# Substitutions in a nanobody directed against an HPt domain-containing protein

The target is an HPt domain-containing protein from Rhodobacterales.

Target sequence: MFDLTNDTMTSIRAFMATHSEAVQNAAYLLGGQPALRKAQSLLDEIASALVLTRHLTAQLLNLHALLSLQNAHCDDTIEAACFANLDPASPIVEEICVLCDELECELLKLEDTELSTALSFRLAA

Starting nanobody (VHH), numbered sequentially along the chain: QLQLVESGGGLVQAGGSLRLSCTASGFASLMGWFRQGPGKEREFVASINFLGSRIYYADSVKGRFTISRDNAKNTLYLQMNSLKSEDTAVYYCATAFSAYFGATRPGGMSYWGKGTRVTVSS

Backbone model:
Amino acid sequence: MFDLTNDTMTSIRAFMATHSEAVQNAAYLLGGQPALRKAQSLLDEIASALVLTRHLTAQLLNLHALLSLQNAHCDDTIEAACFANLDPASPIVEEICVLCDELECELLKLEDTELSTALSFRLAA
Amino acid sequence: QLQLVESGGGLVQAGGSLRLSCTASGFASLMGWFRQGPGKEREFVASINFLGSRIYYADSVKGRFTISRDNAKNTLYLQMNSLKSEDTAVYYCATAFSAYFGATRPGGMSYWGKGTRVTVSS
Repeated sequence: MFDLTNDTMTSIRAFMATHSEAVQNAAYLLGGQPALRKAQSLLDEIASALVLTRHLTAQLLNLHALLSLQNAHCDDTIEAACFANLDPASPIVEEICVLCDELECELLKLEDTELSTALSFRLAA
Repeated sequence: QLQLVESGGGLVQAGGSLRLSCTASGFASLMGWFRQGPGKEREFVASINFLGSRIYYADSVKGRFTISRDNAKNTLYLQMNSLKSEDTAVYYCATAFSAYFGATRPGGMSYWGKGTRVTVSS
């Protein structure tokens, strides 16, 4: 009987697969083509990932930061320019917020990882 | 311009309960309650993300206060039980548009209500 304890990746891998189109759409709307390419790279890499590497950790935290609109208020960024074209009352802004909160929930389930620790610290700060 | 309107404040005896409400005029992501007692700085009470999957409480209210939200009504709630005289304050509803830093600090909030007064008598 093989031990499949690497099932820690099963939930986040399934989430990313289920929400692939939504993640790509949100990344493009919030950060343009560069953010879309990063999201596509993450989606490709996580699909076959067996363990949570430091590289995947950085990619997931960067996606969360983008979806949470952390950079949308920073002057002279692509994110600020992209966000200026969005109506804050638009259904798409709510959809992005829901996606961010759902991703956040999945990332915090990765207990005892560098990722969940770093994310918990950022959310509390 | 997002508007936040608090209600439900009043005078209550120690040990009693109150439920505060805050209605937002539009979409709000992270929402929270803060309070300012006489002669004190504004302090964090509780916050909740849009899905309700991430909730924070100040240590002084844990176990006594419960934050919740009804997104269909754009309404935030604070159920306050086992009230103490130390809970006497003006309670403010607040929201952050960029929801994910400063969830427990006044400086992380973008919009504020005018507040509702809670007085706990002994």

All structures, and every verdict on whether a substitution helps, harms or preserves binding, are computed rather than measured.

1. A99T is expected to be a weaker binder than the starting design, which remains the template, the design on which the next trial is built and against which it is compared. Binder A99 only grazes target S68, and with threonine there the complex cannot be modelled reliably. The site may lack room for a branched side chain, but no contacts are available to confirm this.

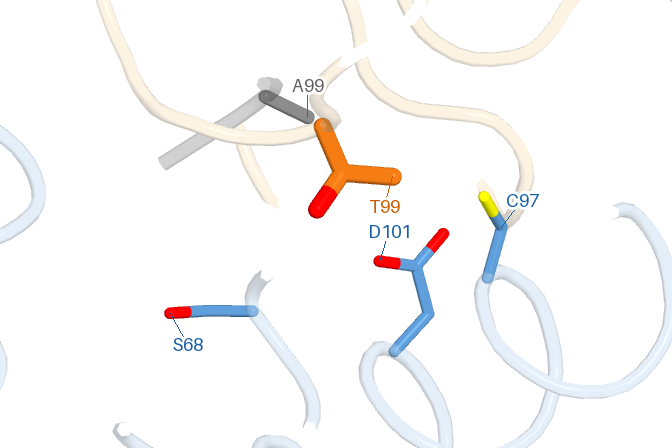
A99T beside target S68, C97 and D101, with the old side chain in gray, the new one in orange and target residues in blue. Here and below, any dashes link polar atoms that lie close in one sampled model; a bond that most other predictions lack is treated as absent in the text.

2. With L51R/A99I, predicted affinity decreases, and the template is kept. Binder L51 rests against target D101 and E102 and hydrogen-bonds to D101 through its backbone, while binder A99 lies at the edge of target S68. Arginine might seem suited to the acidic pair, but the variant has no dependable placement on the target. Branching at position 99 may again be at fault, although the two effects cannot be separated.

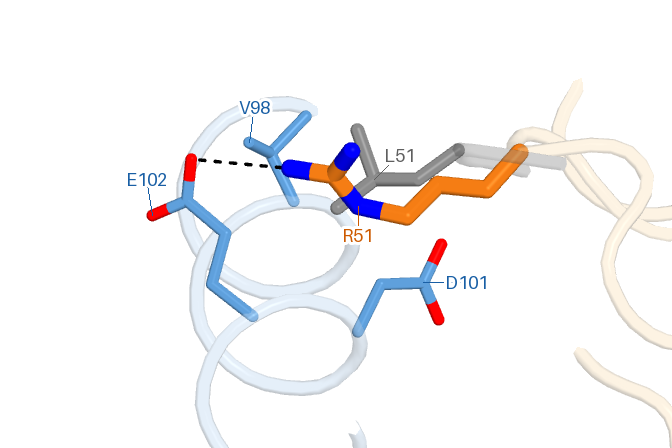
L51R with target V98, D101 and E102.

3. F97M/Y100N ranks lower and is set aside. In the template, binder F97 lies against target L69, H73 and F83, and binder Y100 against target S68. Exchanging these rings for a flexible chain and a small amide plausibly costs packing surface, but the variant's binding mode is too uncertain to show what is lost.

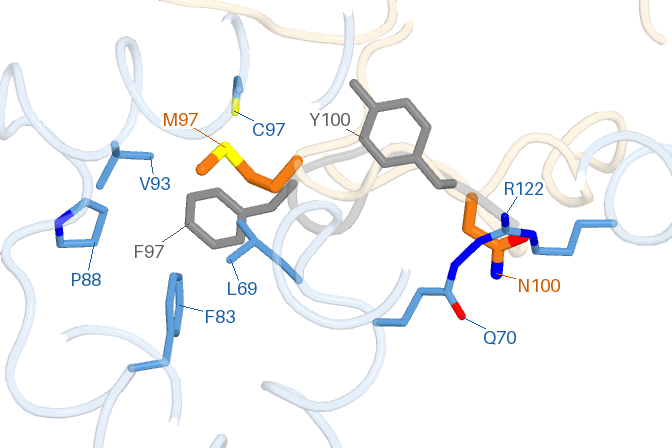
Y100N and F97M with target L69, Q70, F83, P88, V93, C97 and R122.

4. L51T/F101G improves predicted binding and becomes the template. Binder T51 keeps the backbone hydrogen bond to target D101, adds one from its hydroxyl, and contacts target V98 in place of E102. Binder position 101 makes no lasting contact as either phenylalanine or glycine, but neighbouring Y100 gains a hydrogen bond to target H64 and contact with A65. Binder F27 loses target E94. The gain could come from pairing a hydroxyl with a carboxylate, from a more flexible loop, or from both.

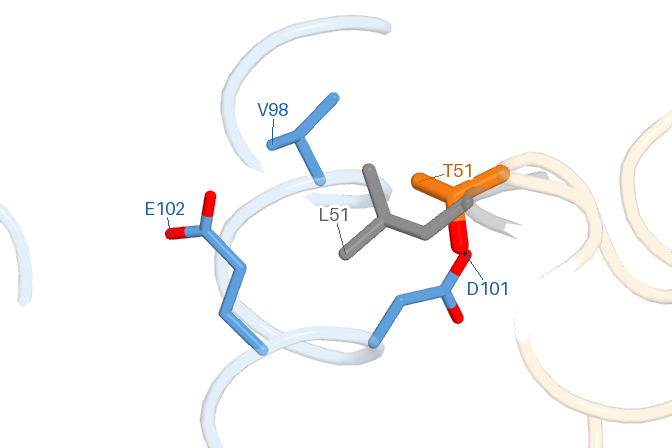
L51T with target V98, D101 and E102.

5. Predicted affinity increases greatly with S53I/Y100L, and both substitutions are carried forward. Binder S53 scarcely reaches target D101 and C105, whereas the larger isoleucine settles against them. Binder L100 gives up the tyrosine's hydrogen bond to target H64 and its contacts with Q70 and L119, keeps H64, A65 and L123, and adds S68 and R122. Binder F27 and F97 also gain contact with target L69, and binder S98 bonds to the backbone of target S68. Better nonpolar fit is a likely explanation, though neither substitution can be credited alone.

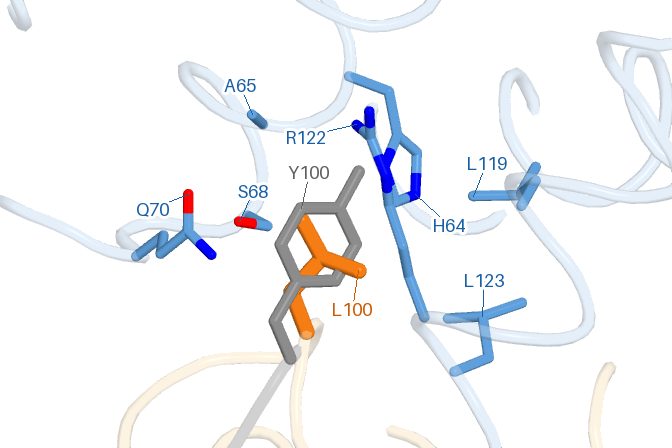
Y100L with target H64, A65, S68, Q70, L119, R122 and L123.

6. S98R/Y111W is expected to be a much weaker binder, so the template stands. Binder S98 hydrogen-bonds to the backbone and side chain of target S68, whereas arginine only brushes S68, L69 and Q70. Binder Y111 hydrogen-bonds to target H73, and tryptophan finds no stable contact. Binder F27 also loses target L69 and P88, and binder N49 its bond to target E104, suggesting a disturbance that spreads across the interface.

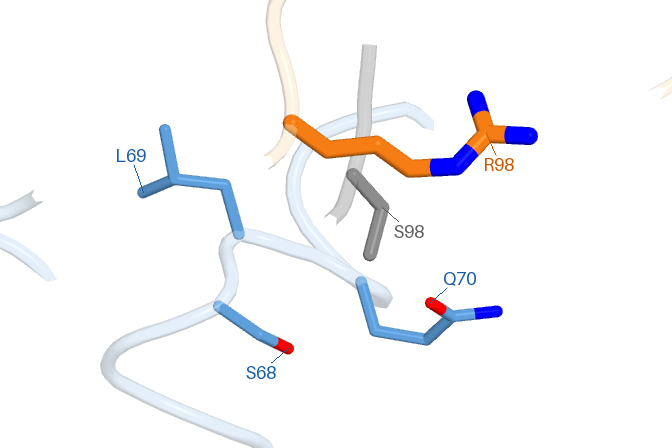
S98R with target S68, L69 and Q70.

7. F50Y ranks higher and joins the template. Like phenylalanine, binder Y50 covers target E94, C97 and V98 and bonds through its backbone to target D101. The new interaction lies elsewhere, a hydrogen bond between the backbones of binder G101 and target R122. A hydroxyl may suit the acidic rim of this patch, but the local contacts do not explain the improvement.

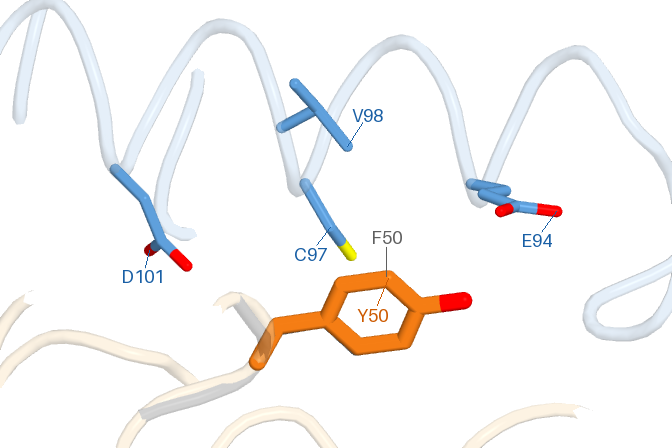
F50Y with target E94, C97, V98 and D101.

8. F97I sharply reduces predicted binding and is not retained. Binder F97 spans target L69, A72, H73 and F83, whereas isoleucine reaches only L69 and H73. Binder S98 also loses its bond to the side chain of target S68. Since isoleucine is itself hydrophobic, the site appears to need the reach and flat face of the ring.

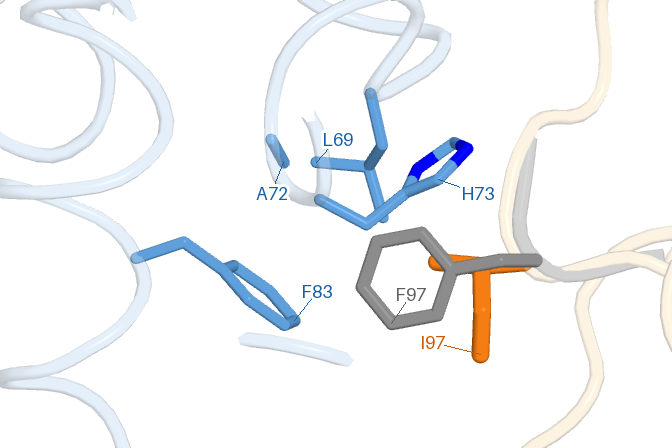
F97I with target L69, A72, H73 and F83.

9. S98N/R105F ranks far lower, leaving the template as it is. Binder S98 hydrogen-bonds to target S68 and the backbone of Q70, while asparagine merely leans on L69 and Q70. Binder R105 bonds to the backbone of target A125, which phenylalanine, lacking a side-chain donor, hardly meets. The backbone link from binder A103 to target L123 also goes. New packing by binder Y56 and T104 seems too little to repay the lost hydrogen bonds.

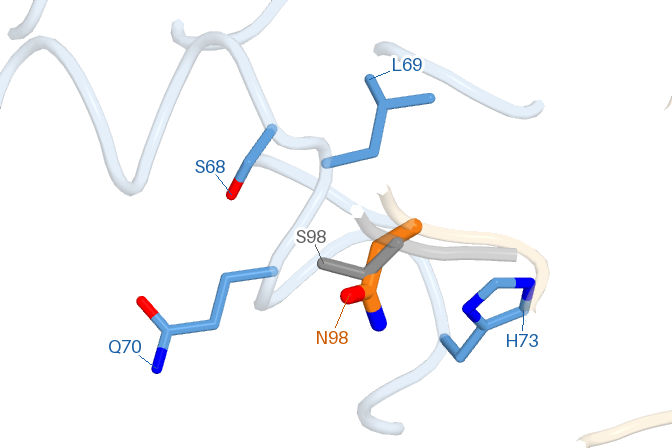
S98N with target S68, L69, Q70 and H73.

10. With Y50I/T104W, predicted affinity decreases steeply, and neither substitution is kept. In the template, binder Y50 lies across target E94, C97 and V98, and binder T104 hydrogen-bonds to the backbone of target A124. No trustworthy complex emerges for the variant, so the cause is open: isoleucine may cover the helix poorly, or bulky tryptophan may disrupt pairing with the target's C-terminal end.

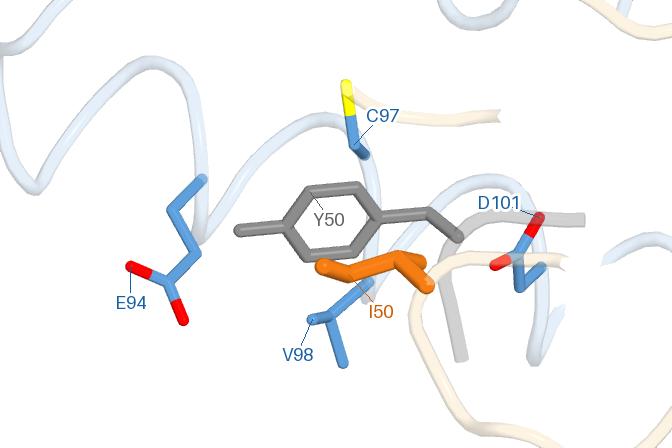
Y50I with target E94, C97, V98 and D101.

11. F27V/L100Y is expected to bind far more weakly and is discarded. Binder F27 fits against target L69, P88, V93 and C97, but valine only skims P88, V93, E94 and C97. The restored binder Y100 keeps target A65 and R122 and adds Q70, but lacks leucine's contacts with H64 and L123. Binder I53, F97 and S98 lose interactions too. An underfilled hydrophobic patch and a poorer fit at position 100 may both contribute.

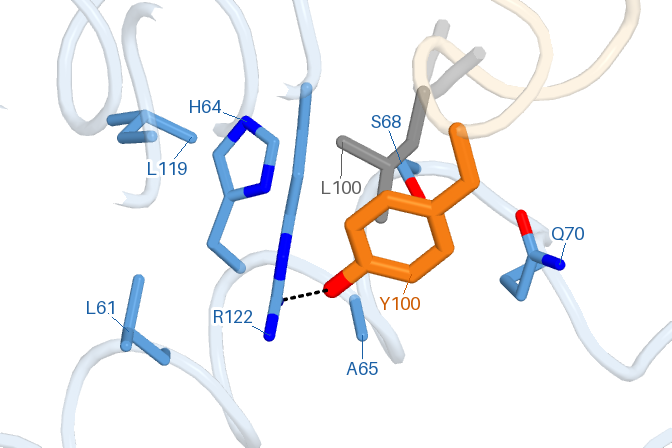
L100Y with target L61, H64, A65, S68, Q70, L119 and R122.

12. S98I greatly reduces predicted binding, and the template keeps serine. Isoleucine sits against target S68 and L69 but cannot reproduce the hydroxyl's bonds to S68 and Q70. Binder F27 again loses target L69 and P88, and binder N49 its bond to target E104. Gains elsewhere, including a bond from binder Y50 to target E94, do not compensate. This lone substitution points to a need for a small hydrogen-bonding side chain at position 98.

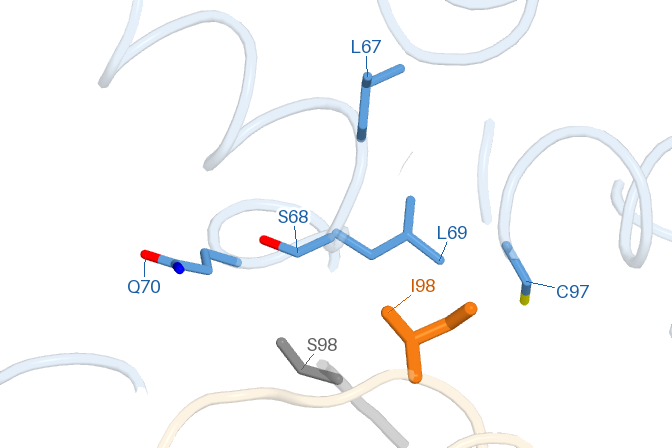
S98I with target L67, S68, L69, Q70 and C97.

13. G101D/R105K ranks far below the template and is dropped. Binder D101 lacks glycine's backbone bond to target R122 and makes only glancing contact with target L119. Binder K105 preserves the positive charge but no longer holds target A125, so charge alone seems insufficient for that contact. Binder R54 also loses its salt bridge to target E104 and its packing against E104 and L123. Either substitution could be responsible.

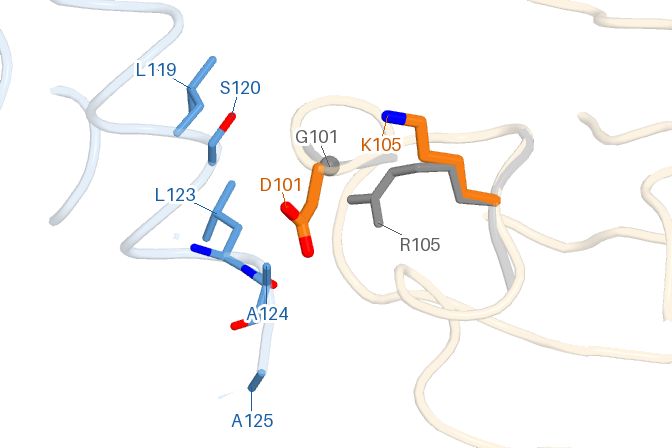
G101D and R105K, with the old binder laid onto the new pose, beside target L119, S120, L123, A124 and A125.

14. F97T brings a large decrease in predicted affinity, so phenylalanine stays. Of the target surface formed by L69, A72, H73 and F83, threonine retains only H73. Binder F27 slips from target L69 and P88, and binder I53 from target D101, although binder Y50 gains a bond to target E94. As with isoleucine, a short branched side chain appears unable to fill the ring's place.

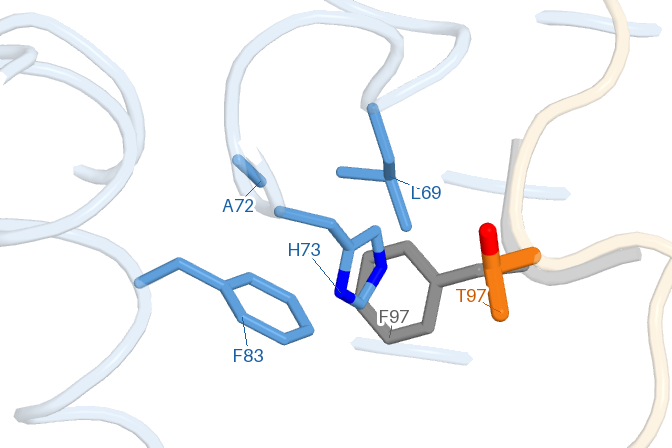
F97T with target L69, A72, H73 and F83.

15. Predicted binding is essentially unchanged by G101N, and the template retains glycine. Asparagine loses the backbone bond to target R122 and only lightly contacts R122 and L123. Meanwhile, binder T104 gains packing against target A124, and binder Y111 a hydrogen bond to target H73. The bond to target R122 therefore seems dispensable, or at least replaceable.

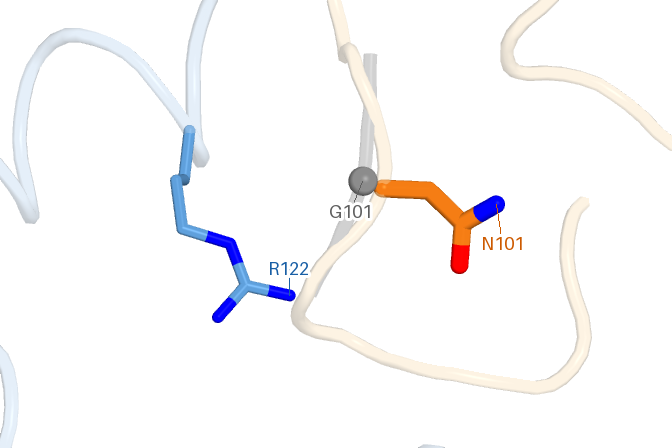
G101N with target R122.

16. N49K is expected to be a much weaker binder and is not adopted. Binder N49 lies against target D101 and hydrogen-bonds to target E104. Lysine forms a salt bridge with E104, but binder Y50 loses its backbone bond to target D101, and binder R54 its packing against target E104 and L123. The longer side chain probably unsettles its neighbours at a cost greater than the charge pair returns.

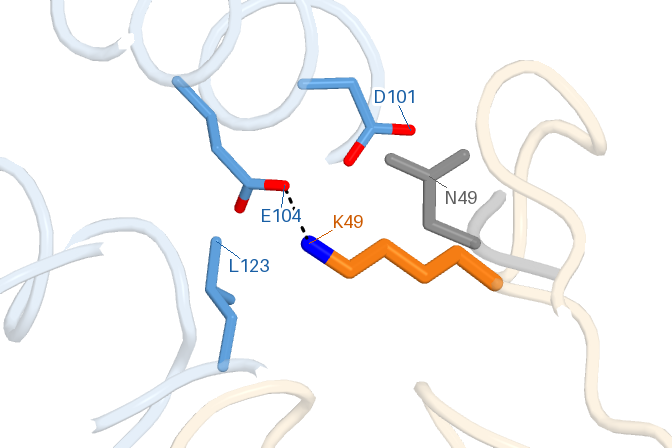
N49K with target D101, E104 and L123.

17. S98R/Y111H strongly reduces predicted binding, and the template is unchanged. Binder R98 reaches target F83 but abandons serine's hydrogen bonds to target S68 and Q70. Binder Y111 only grazes target H73 in this template, and histidine makes no persistent contact. The losses at binder F27 and N49, and the gain at Y50, repeat those seen with S98I, making position 98 the likelier cause, though this trial does not isolate it.

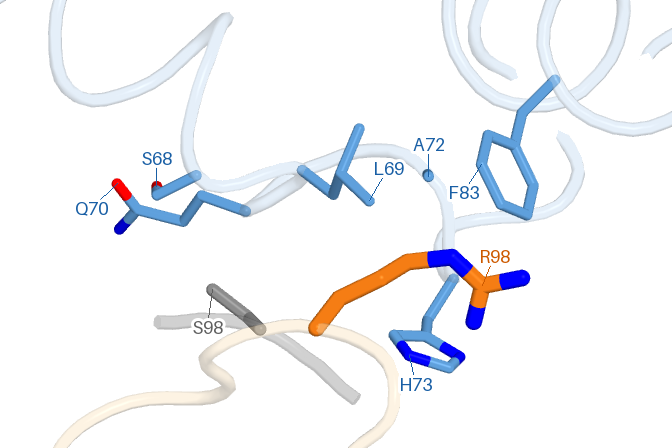
S98R with target S68, L69, Q70, A72, H73 and F83.

The best design overall is the template established in trial 7. It carries F50Y/L51T/S53I/Y100L/F101G, ranks far higher than the starting design and has a confidently predicted interface.

Final sequence: QLQLVESGGGLVQAGGSLRLSCTASGFASLMGWFRQGPGKEREFVASINYTGIRIYYADSVKGRFTISRDNAKNTLYLQMNSLKSEDTAVYYCATAFSALGGATRPGGMSYWGKGTRVTVSS

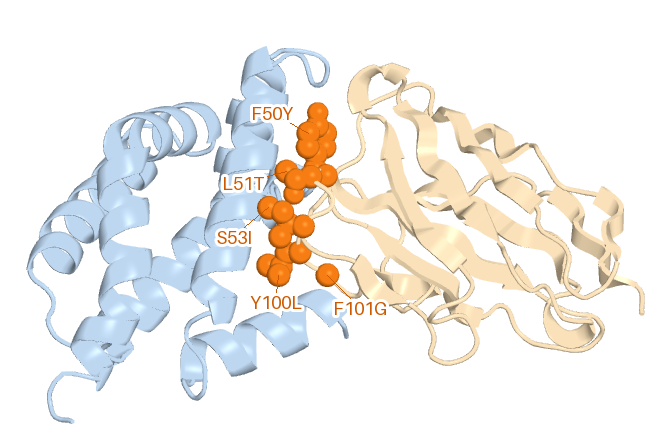
The whole final complex, with the target in pale blue, the binder in pale orange and side chains that differ from the start as orange spheres.

Against this target, the predictions favor an aromatic ring at binder position 97, covering target L69, A72, H73 and F83, next to a serine at binder position 98 that hydrogen-bonds to target S68 and Q70. Along the target helix from E94 to C105, they favor a compact amide at binder position 49 and tyrosine over phenylalanine at position 50. Single substitutions support each of these preferences.

Paired substitutions give less certain support for a large hydrophobic ring at binder position 27, a small hydroxyl-bearing residue at 51, aliphatic side chains at 53 and 100, and alanine at 99. The same holds for binder T104 and R105, which join A103 in hydrogen-bonding to the target backbone from L123 to A125. Binder position 101 accepts either glycine or asparagine.

The changes to avoid in the binder are short branched residues in place of the interface rings, larger side chains at positions 98 and 99, and lysine at 49, where even a new salt bridge comes with much weaker predicted binding.